The target is an immunity protein from Pseudomonas, or possibly one domain of it. The site is a mostly helical surface with adjoining loops, where hydrophobic side chains lie close to exposed arginines. The binder is an antibody Fv.

Target sequence: MNHIKDIIINESIADVLTALAPISSQPRIDRLYTSYRFEALGTGELWNTYEKLIIDGVLARDERGRATKGPNWKEPDFITQEKYSLTEE

Starting design: VH: QVQLVQSGSELKKPGASVKVSCKASEYNFTEHYMNWVKQAPGQGFEWMGWISPKYGISTYAQGFTGRFVFSLDTSVSTAYLQISSLKAEDTATYYCANEKDLYITYWGQGTTVTVSS VL: DVVMTQTPPSLPVNPGEPASISCRSSQSLGNKFEPTALHWYLQKPGQSPQLLIYKVSNRASGVPDRFSGSGSGTDFTLKISWVEAEDVGVYFCSQSFEFPLTFGGGTKLEIK

Structure prediction before any mutation:
């Protein structure tokens, strides 16, 4: 089941990054936004949100600079409320 | 049926320029990214990058950030690849290919550019 | 870059026999939010490439059901349950999960 386009379009950038950044590379996330919601990338909102999440401890950086879950990380509402079917088969 | 029709093959001397056209039909040109792919003789495929007709933004793979320029004319649903300062290593068949949902779906017939002194 | 390793490079088969082509990626091509972005194309002699299989196992429109794709993780397979003369050409896998897009080296399928 592929809901990634709807997730990018409909959910807040903060929630998307909280879910994806620990498991997907930054170039991949950039490509998703370029494809489905370019305004977030073109205005710099995507990168500003990324930095804010690091500052707030929702995300952290490992020794290679990649994003990981931070001490304040919490699963976003669109996941905990099962707004999308994420079952892979 | 989606169609991508490319301009004819070209024989060029080193240092010249070439502009390959790719005319799209049977789909909404602005809704899909256009990719460019190089296939040198006897070699595999090498992704050169893409251009968004909707946003006019190009992304180039490493190795294609200099002499290669993607452009568009949306009034005639046509994408272009321009290669300047041609080198022998640019001898290849160049394909345009449209993208949907982050994968290539349809390919043009290819344009062979031969660079020979 | 994601390296796509395709085997075999050449595959001679008799008409009516099955064929199997392997593709291995240097990393996972998906995650729990995204389907695995592994695709198969065929370039018949003198023609442009055509999409056969997208997202591991989905046949493109007009592709006969004798073509099937499978795999998970980093190991993927294209199978032809019986080979016909019109199947000759170069088969290649492609990943579209990471930038830049990358392709397998190709498998030339030949009759005999």
């Amino acid at each position: 089941m592929n809901h990634i386009k709807d997730i990018i379009i409909n959910e807040s950038i903060a929630d998307v990054l909280t879910a994806l950044a620990p498991i997907s590379s930054q170039p991949r996330i950039d490509r998703l936004y370029t494809s489905y919601r370019f305004e977030a990338l073109g205005t710099g909102e995507l990168w500003n949100t990324y930095e804010k999440l690091i500052i707030d401890g929702v995300l952290a950086r490992d020794e290679r600079g990649r994003a990981t879950k931070g001490p304040n990380w919490k699963e976003p509402d669109f996941i905990t409320q099962e707004k999308y079917s994420l079952t892979e088969e | 049926q989606v169609q991508l029709v490319q301009s004819g093959s070209e024989l060029k001397k080193p240092g010249a320029s070439v502009k390959v056209s790719c005319k799209a039909s049977e789909y909404n040109f602005t809704e899909h990214y256009m990719n460019w792919v190089k296939q040198a003789p006897g070699q595999g495929f090498e992704w050169m990058g893409w251009i968004s007709p909707k946003y006019g933004i190009s992304t180039y793979a490493q190795g294609f950030t200099g002499r290669f320029v993607f452009s568009l004319d949306t009034s005639v649903s046509t994408a272009y690849l321009q290669i300047s300062s041609l080198k022998a290593e640019d001898t290849a068949t160049y394909y345009c290919a449209n993208e949907k949902d982050l994968y290539i779906t349809y390919w043009g017939q290819g344009t062979t550019v031969t660079v020979s002194s | 870059d994601v390296v796509m390793t395709q085997t075999p490079p050449s595959l001679p088969v008799n008409p009516g026999e099955p064929a199997s082509i392997s593709c291995r990626s240097s990393q996972s091509l998906g995650n729990k939010f995204e389907p695995t972005a592994l695709h198969w194309y065929l370039q018949k002699p003198g023609q442009s490439p055509q999409l056969l299989i997208y997202k591991v196992s989905n046949r493109a429109s007009g592709v006969p059901d004798r073509f099937s794709g499978s795999g998970s993780g980093t190991d993927f397979t294209l199978k032809i349950s019986w080979v016909e003369a019109e199947d000759v050409g170069v088969y290649f896998c492609s990943q579209s999960f990471e930038f830049p897009l990358t392709f397998g080296g190709g498998t030339k399928l030949e009759i005999k």

All structures here are computed, and every effect on binding is a judgment drawn from the modelled interface, with nothing measured. Heavy and light chain residues carry the prefixes H: and L: and are numbered sequentially along each chain, while target residues have no prefix. Each mutant is made from, and compared with, the best design so far, called the parent.

What happens with H:D101V, L:E98Q and L:L101W together? In the starting design, H:D101 in CDR-H3 grazes Y36, while in CDR-L3, L:E98 hydrogen-bonds to S25 and L:L101 lies at the edge of R31. Predicted binding is about the same, so the parent stays. The valine packs against S35, the glutamine has no steady contact, and the tryptophan still only brushes R31. New packing may offset the lost hydrogen bond.

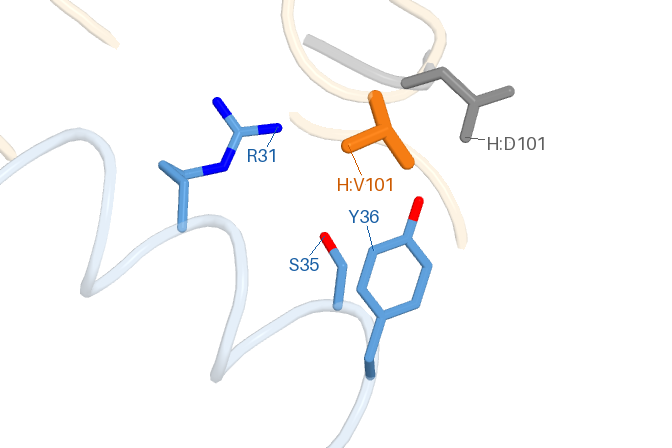
H:D101V near R31, S35 and Y36, with the old binder laid onto the new pose; in all close-ups the old side chain is gray, the new one orange and target residues blue. These views use one predicted model apiece and draw its polar contacts as dashes; some don't hold up in repeat predictions, and the text doesn't count them.

What does L:F33L do? This CDR-L1 phenylalanine rests in a hydrophobic patch formed by A19, L20, I23, I79 and L86. The mutant is predicted to bind more tightly and becomes the parent. Leucine keeps all of the patch except I79. Nearby, L:N31 gains a hydrogen bond to the I23 backbone, and L:E34 gives up L32 but packs on L20 and hydrogen-bonds to S24. The smaller side chain probably lets the loop settle closer.

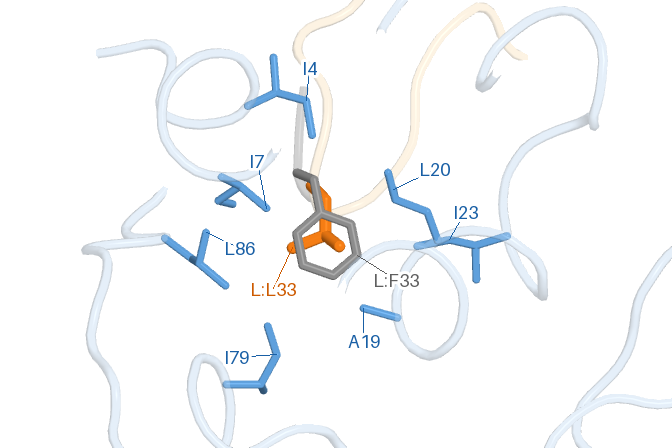
L:F33L among I4, I7, A19, L20, I23, I79 and L86.

How does H:L102Q fare alongside L:L33F? The CDR-H3 leucine lies against R31, L32 and S35, and the second substitution restores phenylalanine to the hydrophobic patch. Computed binding goes down, and neither is kept. The glutamine hydrogen-bonds to R31 and S35 but leaves L32. The phenylalanine regains I79, while the L:N31 bond to I23 and the L:E34 packing on L20 disappear. Undoing the previous substitution could explain the decline, so the glutamine's share is unclear.

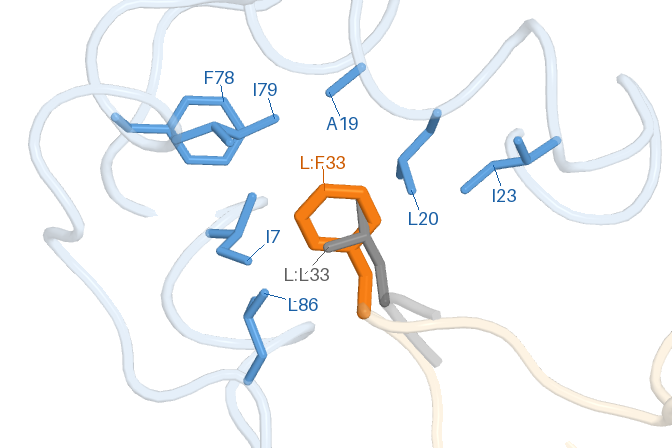
L:L33F among I7, A19, L20, I23, F78, I79 and L86.

What about H:S52K, at a CDR-H2 serine with no steady target contact? Predicted affinity is essentially unchanged, and the parent stands. The lysine hydrogen-bonds to the T34 backbone while H:Y33 loses its own bond there, which looks like an even trade.

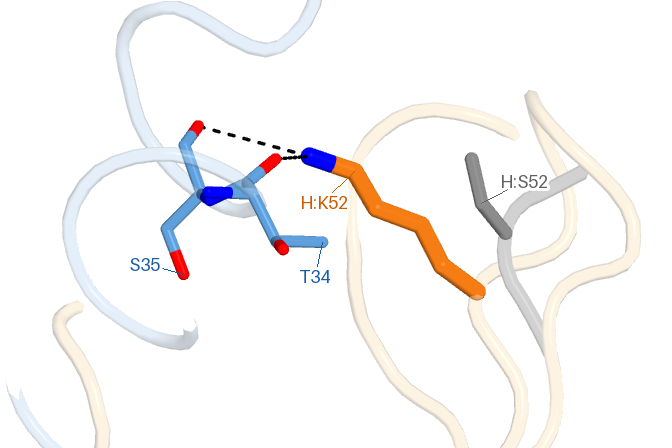
H:S52K beside T34 and S35.

What follows from pairing H:W50L with H:L102K? The CDR-H2 tryptophan packs against R31 and T34, and the leucine against R31, L32 and S35. The mutant is predicted to bind far more weakly and is dropped. Its pose is too uncertain for contacts to be read. Removing a broad ring from R31 and putting a positive charge beside that arginine are both plausible causes.

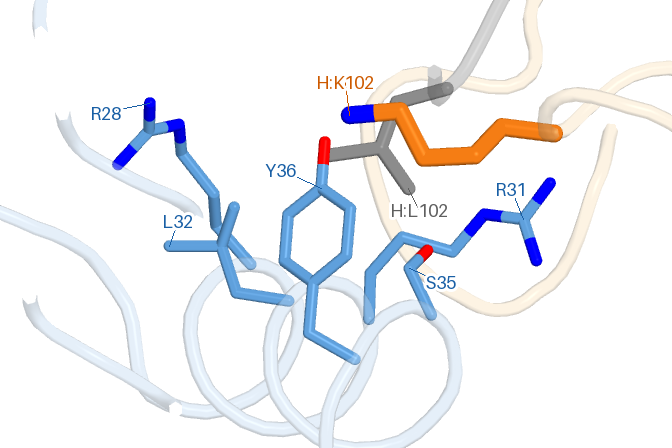
H:L102K with R28, R31, L32, S35 and Y36.

And L:A37E with L:F99D? The CDR-L1 alanine makes no lasting contact, and the CDR-L3 phenylalanine leans on R31. The pair is expected to enhance affinity, and both are carried forward. L:E37 forms a salt bridge with R28 and L:D99 with R31, while L:P35 gains packing on I4 and H:W50 loses it on R31. Matching the arginines with carboxylates is the likely benefit, though neither substitution is tested alone.

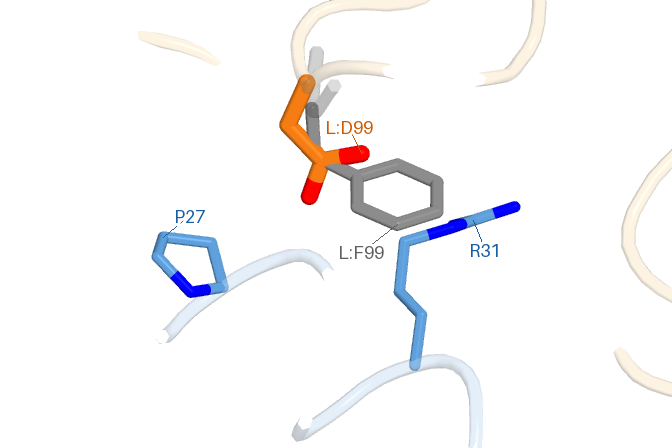
L:F99D beside P27 and R31.

How do H:Y55K, H:L102D and L:L101Q combine? H:Y55 in CDR-H2 packs on F38, H:L102 now spans R31, L32, S35 and Y36, and L:L101 skims R31. Predicted affinity is much lower, so the parent is retained. The lysine keeps F38 and hydrogen-bonds to the T34 backbone, and the glutamine remains peripheral. The aspartate pairs with R28 but abandons all of the leucine's packing. A salt bridge may be poor compensation for that nonpolar coverage, although the other substitutions could contribute.

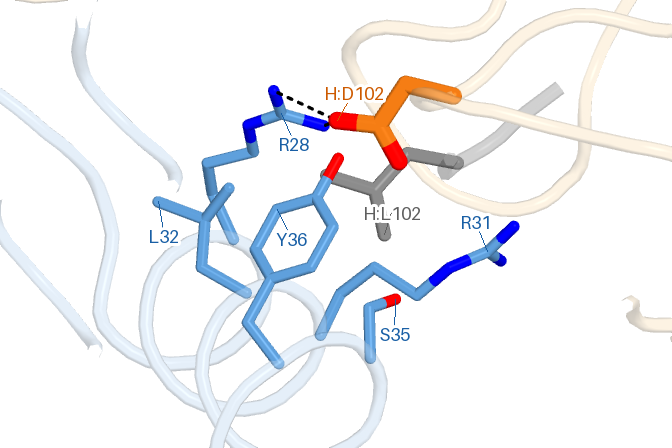
H:L102D with R28, R31, L32, S35 and Y36.

What is the effect of H:Y33I plus L:K55R? The CDR-H1 tyrosine packs on T34 and hydrogen-bonds to its backbone, while the CDR-L2 lysine has no stable partner. Computed binding goes up, making this the new parent. The isoleucine only grazes T34 and S35, the arginine just reaches N2 and Y36, and H:D101 gains a hydrogen bond to Y36. The substituted residues' own contacts do not explain the gain, which may come from a small shift in how the heavy chain sits.

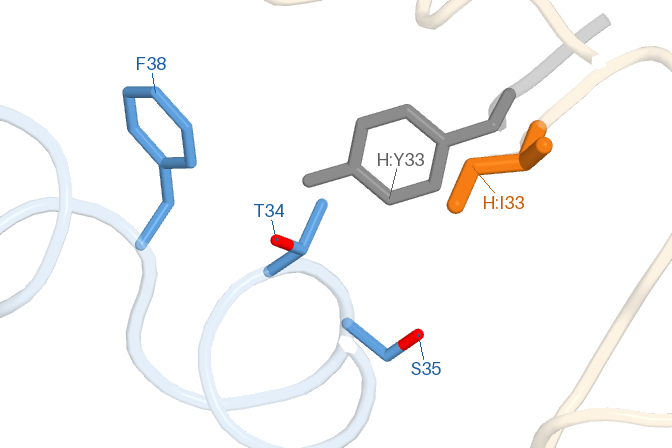
H:Y33I near T34, S35 and F38.

What comes of H:Y55S with H:D101Y? The old tyrosine rests on F38, and the aspartate holds that new bond to Y36. Predicted binding is weaker, and the mutant is set aside. The serine still touches F38, where H:K54 takes over from H:I57, but H:Y101 hardly meets Y36. Losing the aspartate's hydrogen bond is a plausible cost, though it is not isolated.

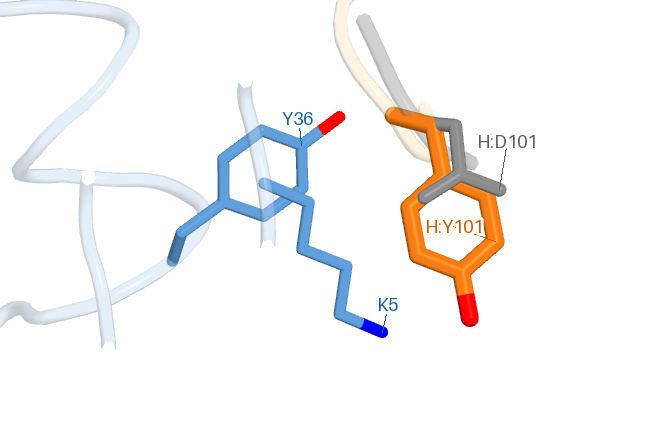
H:D101Y near K5 and Y36.

How about H:K54R, H:Y55N and L:S96T? In CDR-H2, H:K54 has no steady contact and H:Y55 lies on F38, while L:S96 in CDR-L3 makes a backbone hydrogen bond to R28. Computed binding holds level, and the parent is unchanged. Arginine and asparagine both pack on F38 as H:I57 lets go, and threonine preserves the backbone bond. F38 seems to accept varied partners.

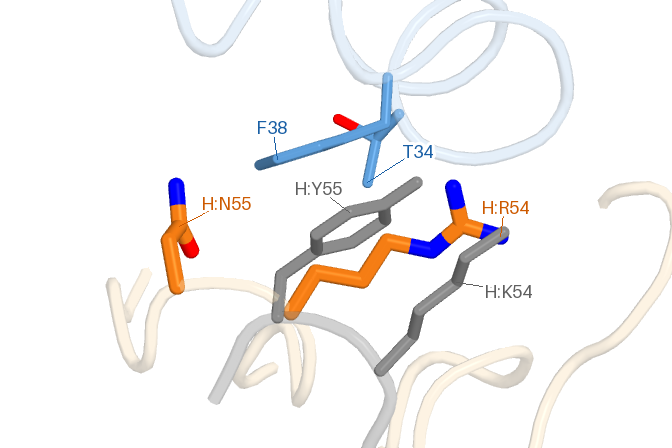
H:Y55N and H:K54R near T34 and F38.

What if H:I57F is combined with L:L33S? The CDR-H2 isoleucine touches F38, and the leucine covers A19, L20, I23 and L86. These substitutions are expected to reduce affinity sharply and are not kept. No reliable pose emerges. A small polar serine would leave the hydrophobic patch largely uncovered, though the added bulk near F38 may also matter.

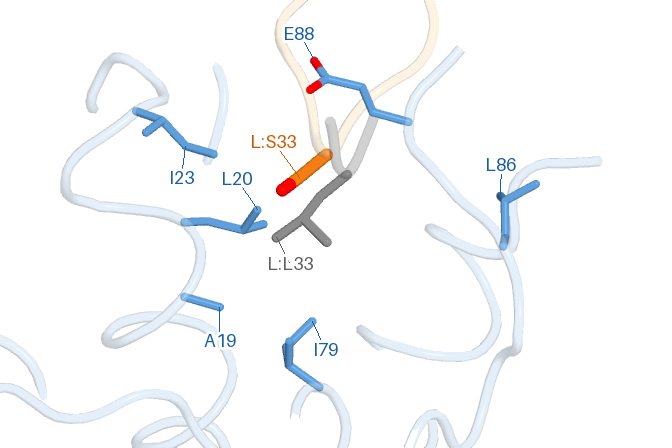
L:L33S with A19, L20, I23, I79, L86 and E88.

Where do H:N35R, H:Y55T and L:E34D lead? H:N35 in CDR-H1 is at the fringe of R31, and H:Y55 contacts F38. L:E34 packs on I4 and L20, hydrogen-bonds to S24 and forms a salt bridge with R28. The mutant is predicted to bind more weakly, leaving the parent in place. Threonine keeps F38, but the new arginine brings a like charge close to R31, and the shorter aspartate retains only the salt bridge. Repulsion and lost reach could each contribute.

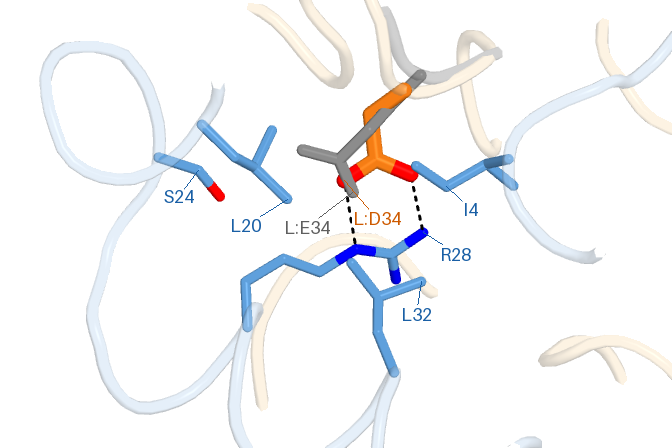
L:E34D among I4, L20, S24, R28 and L32.

What do H:I33V and L:E34P do together? The isoleucine lightly touches T34 and S35, and the glutamate engages I4, L20, S24 and R28. Computed binding goes down steeply, and both are discarded. The complex cannot be placed with confidence. Proline is the likelier cause, since it removes the carboxylate and constrains the loop backbone, whereas valine merely trims a marginal side chain.

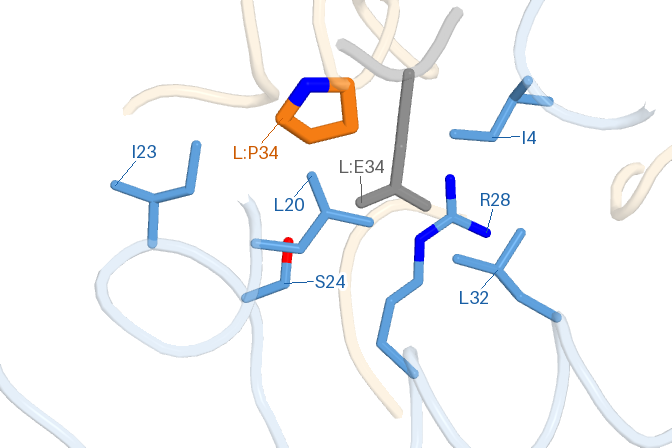
L:E34P with I4, L20, I23, S24, R28 and L32.

How does H:S52K behave in the current parent, where the serine still lacks a steady contact? Predicted affinity again barely moves, and the serine stays. This time the lysine packs against T34, which apparently adds little by itself.

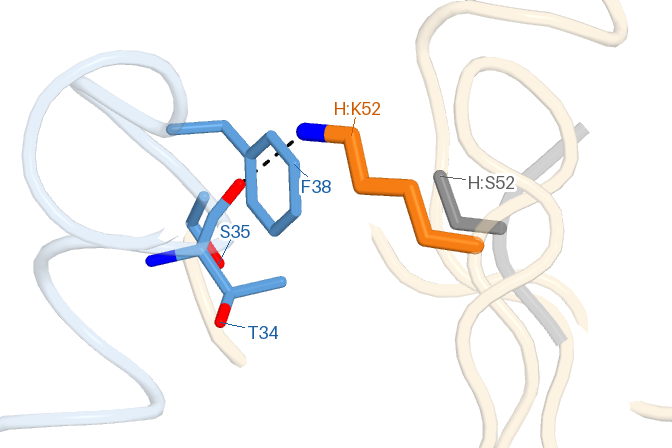
H:S52K near T34, S35 and F38.

What results from L:L33T, L:E34D and L:L101I? The first two replace the leucine on the hydrophobic patch and the glutamate reaching I4, L20, S24 and R28, and the third replaces a leucine at the margin of R31. Predicted binding is far weaker, so none is adopted. With no dependable pose the reason is uncertain, but shortening both neighbouring CDR-L1 side chains may loosen that loop's hold.

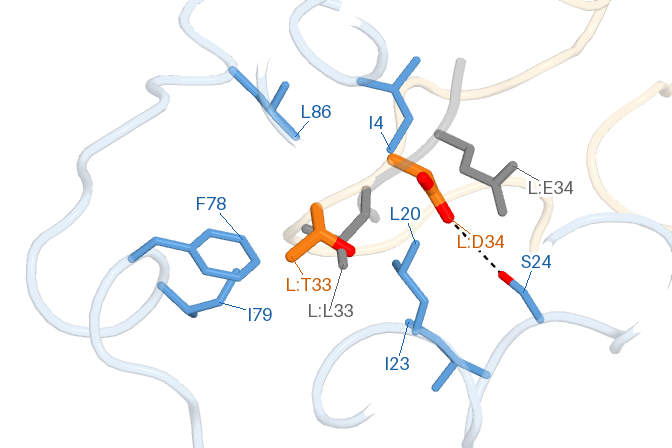
L:L33T and L:E34D with I4, L20, I23, S24, F78, I79 and L86.

What about H:S52K together with H:Y55N and H:E99D? The serine has no firm contact, the tyrosine packs on F38, and the CDR-H3 glutamate forms a salt bridge with R31. Predicted affinity is higher, and all three enter the parent. H:K52 now forms a salt bridge with D30, besides packing on and hydrogen-bonding to T34. H:N55 keeps F38, joined by H:K54 in place of H:I57, and H:D99 keeps R31. Since the lysine alone makes no clear difference, the accompanying substitutions may help it reach D30.

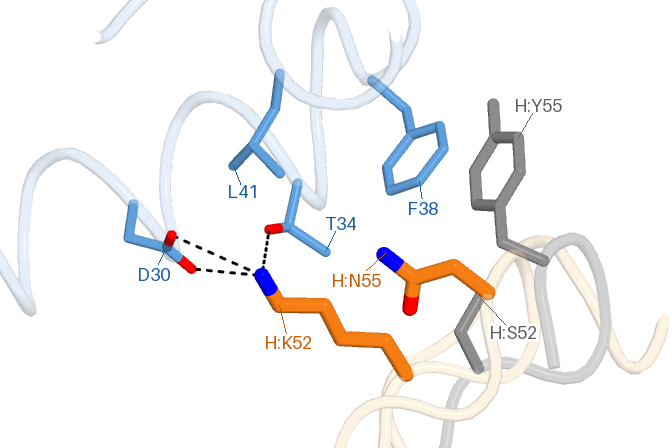
H:S52K and H:Y55N near D30, T34, F38 and L41.

How does a mutant with H:D99Y, L:L33G and L:E34S compare? The aspartate pairs with R31, the leucine fills the hydrophobic patch, and the glutamate contacts I4, L20, S24 and R28. The set is expected to reduce affinity greatly and is left behind. Tyrosine packs on and hydrogen-bonds to R31, glycine leaves most of the patch, and serine offers only a hydrogen bond to R28. L:S96 also loses its backbone bond to R28. Neutral hydrogen bonds probably cannot make up for the lost salt bridges and hydrophobic packing.

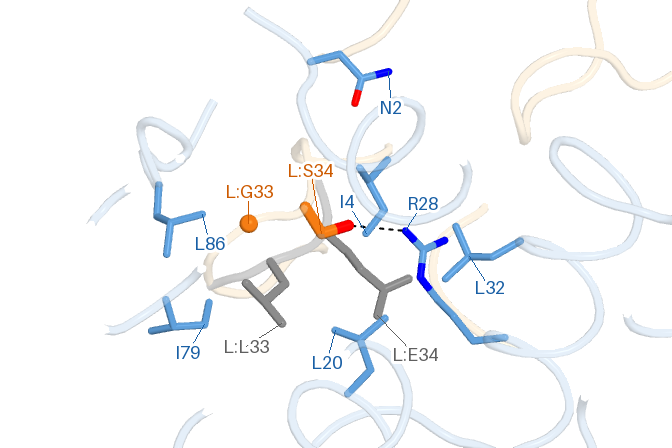
L:L33G and L:E34S with N2, I4, L20, R28, L32, I79 and L86.

The best design overall carries H:Y33I, H:S52K, H:Y55N, H:E99D, L:F33L, L:A37E, L:K55R and L:F99D. It is predicted to bind far more tightly than the starting design, with a confidently modelled interface.

Final design: VH: QVQLVQSGSELKKPGASVKVSCKASEYNFTEHIMNWVKQAPGQGFEWMGWIKPKNGISTYAQGFTGRFVFSLDTSVSTAYLQISSLKAEDTATYYCANDKDLYITYWGQGTTVTVSS VL: DVVMTQTPPSLPVNPGEPASISCRSSQSLGNKLEPTELHWYLQKPGQSPQLLIYRVSNRASGVPDRFSGSGSGTDFTLKISWVEAEDVGVYFCSQSFEDPLTFGGGTKLEIK

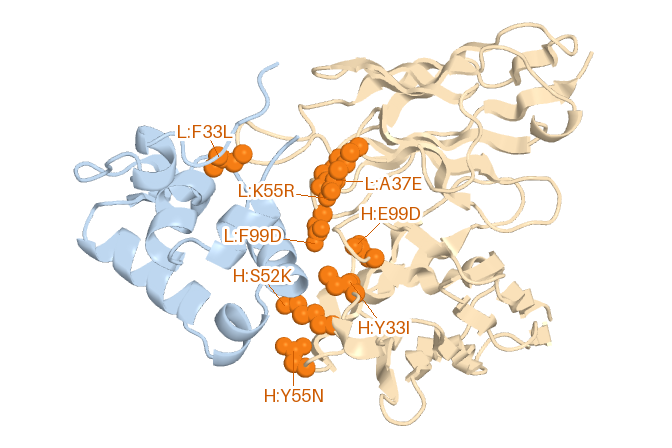
The whole final complex, with the target pale blue, the binder pale orange and side chains that differ from the start as orange spheres.

The predictions favor a binder that meets the target's arginines with acids: L:E34 and L:E37 for R28, and H:D99 and L:D99 for R31. At L:34 they favor glutamate, whose length also reaches I4, L20 and S24. The patch of A19, L20, I23 and L86 calls for a medium-sized hydrophobic side chain at L:33, where leucine outperforms phenylalanine in the only gain traced to a single substitution. Nonpolar packing from H:W50 on R31 and from H:L102 along R31 to Y36 appears worth keeping, as does the H:D101 bond to Y36. Lysine at H:52 can pair with D30 in a suitable context, while F38 seems tolerant of different partners.

The predictions disfavor small or polar residues at L:33, shorter or uncharged ones at L:34, polar or charged ones at H:102, and added positive charge beside R31. These cautions all come from mutants with several substitutions, so the weight of each remains an inference.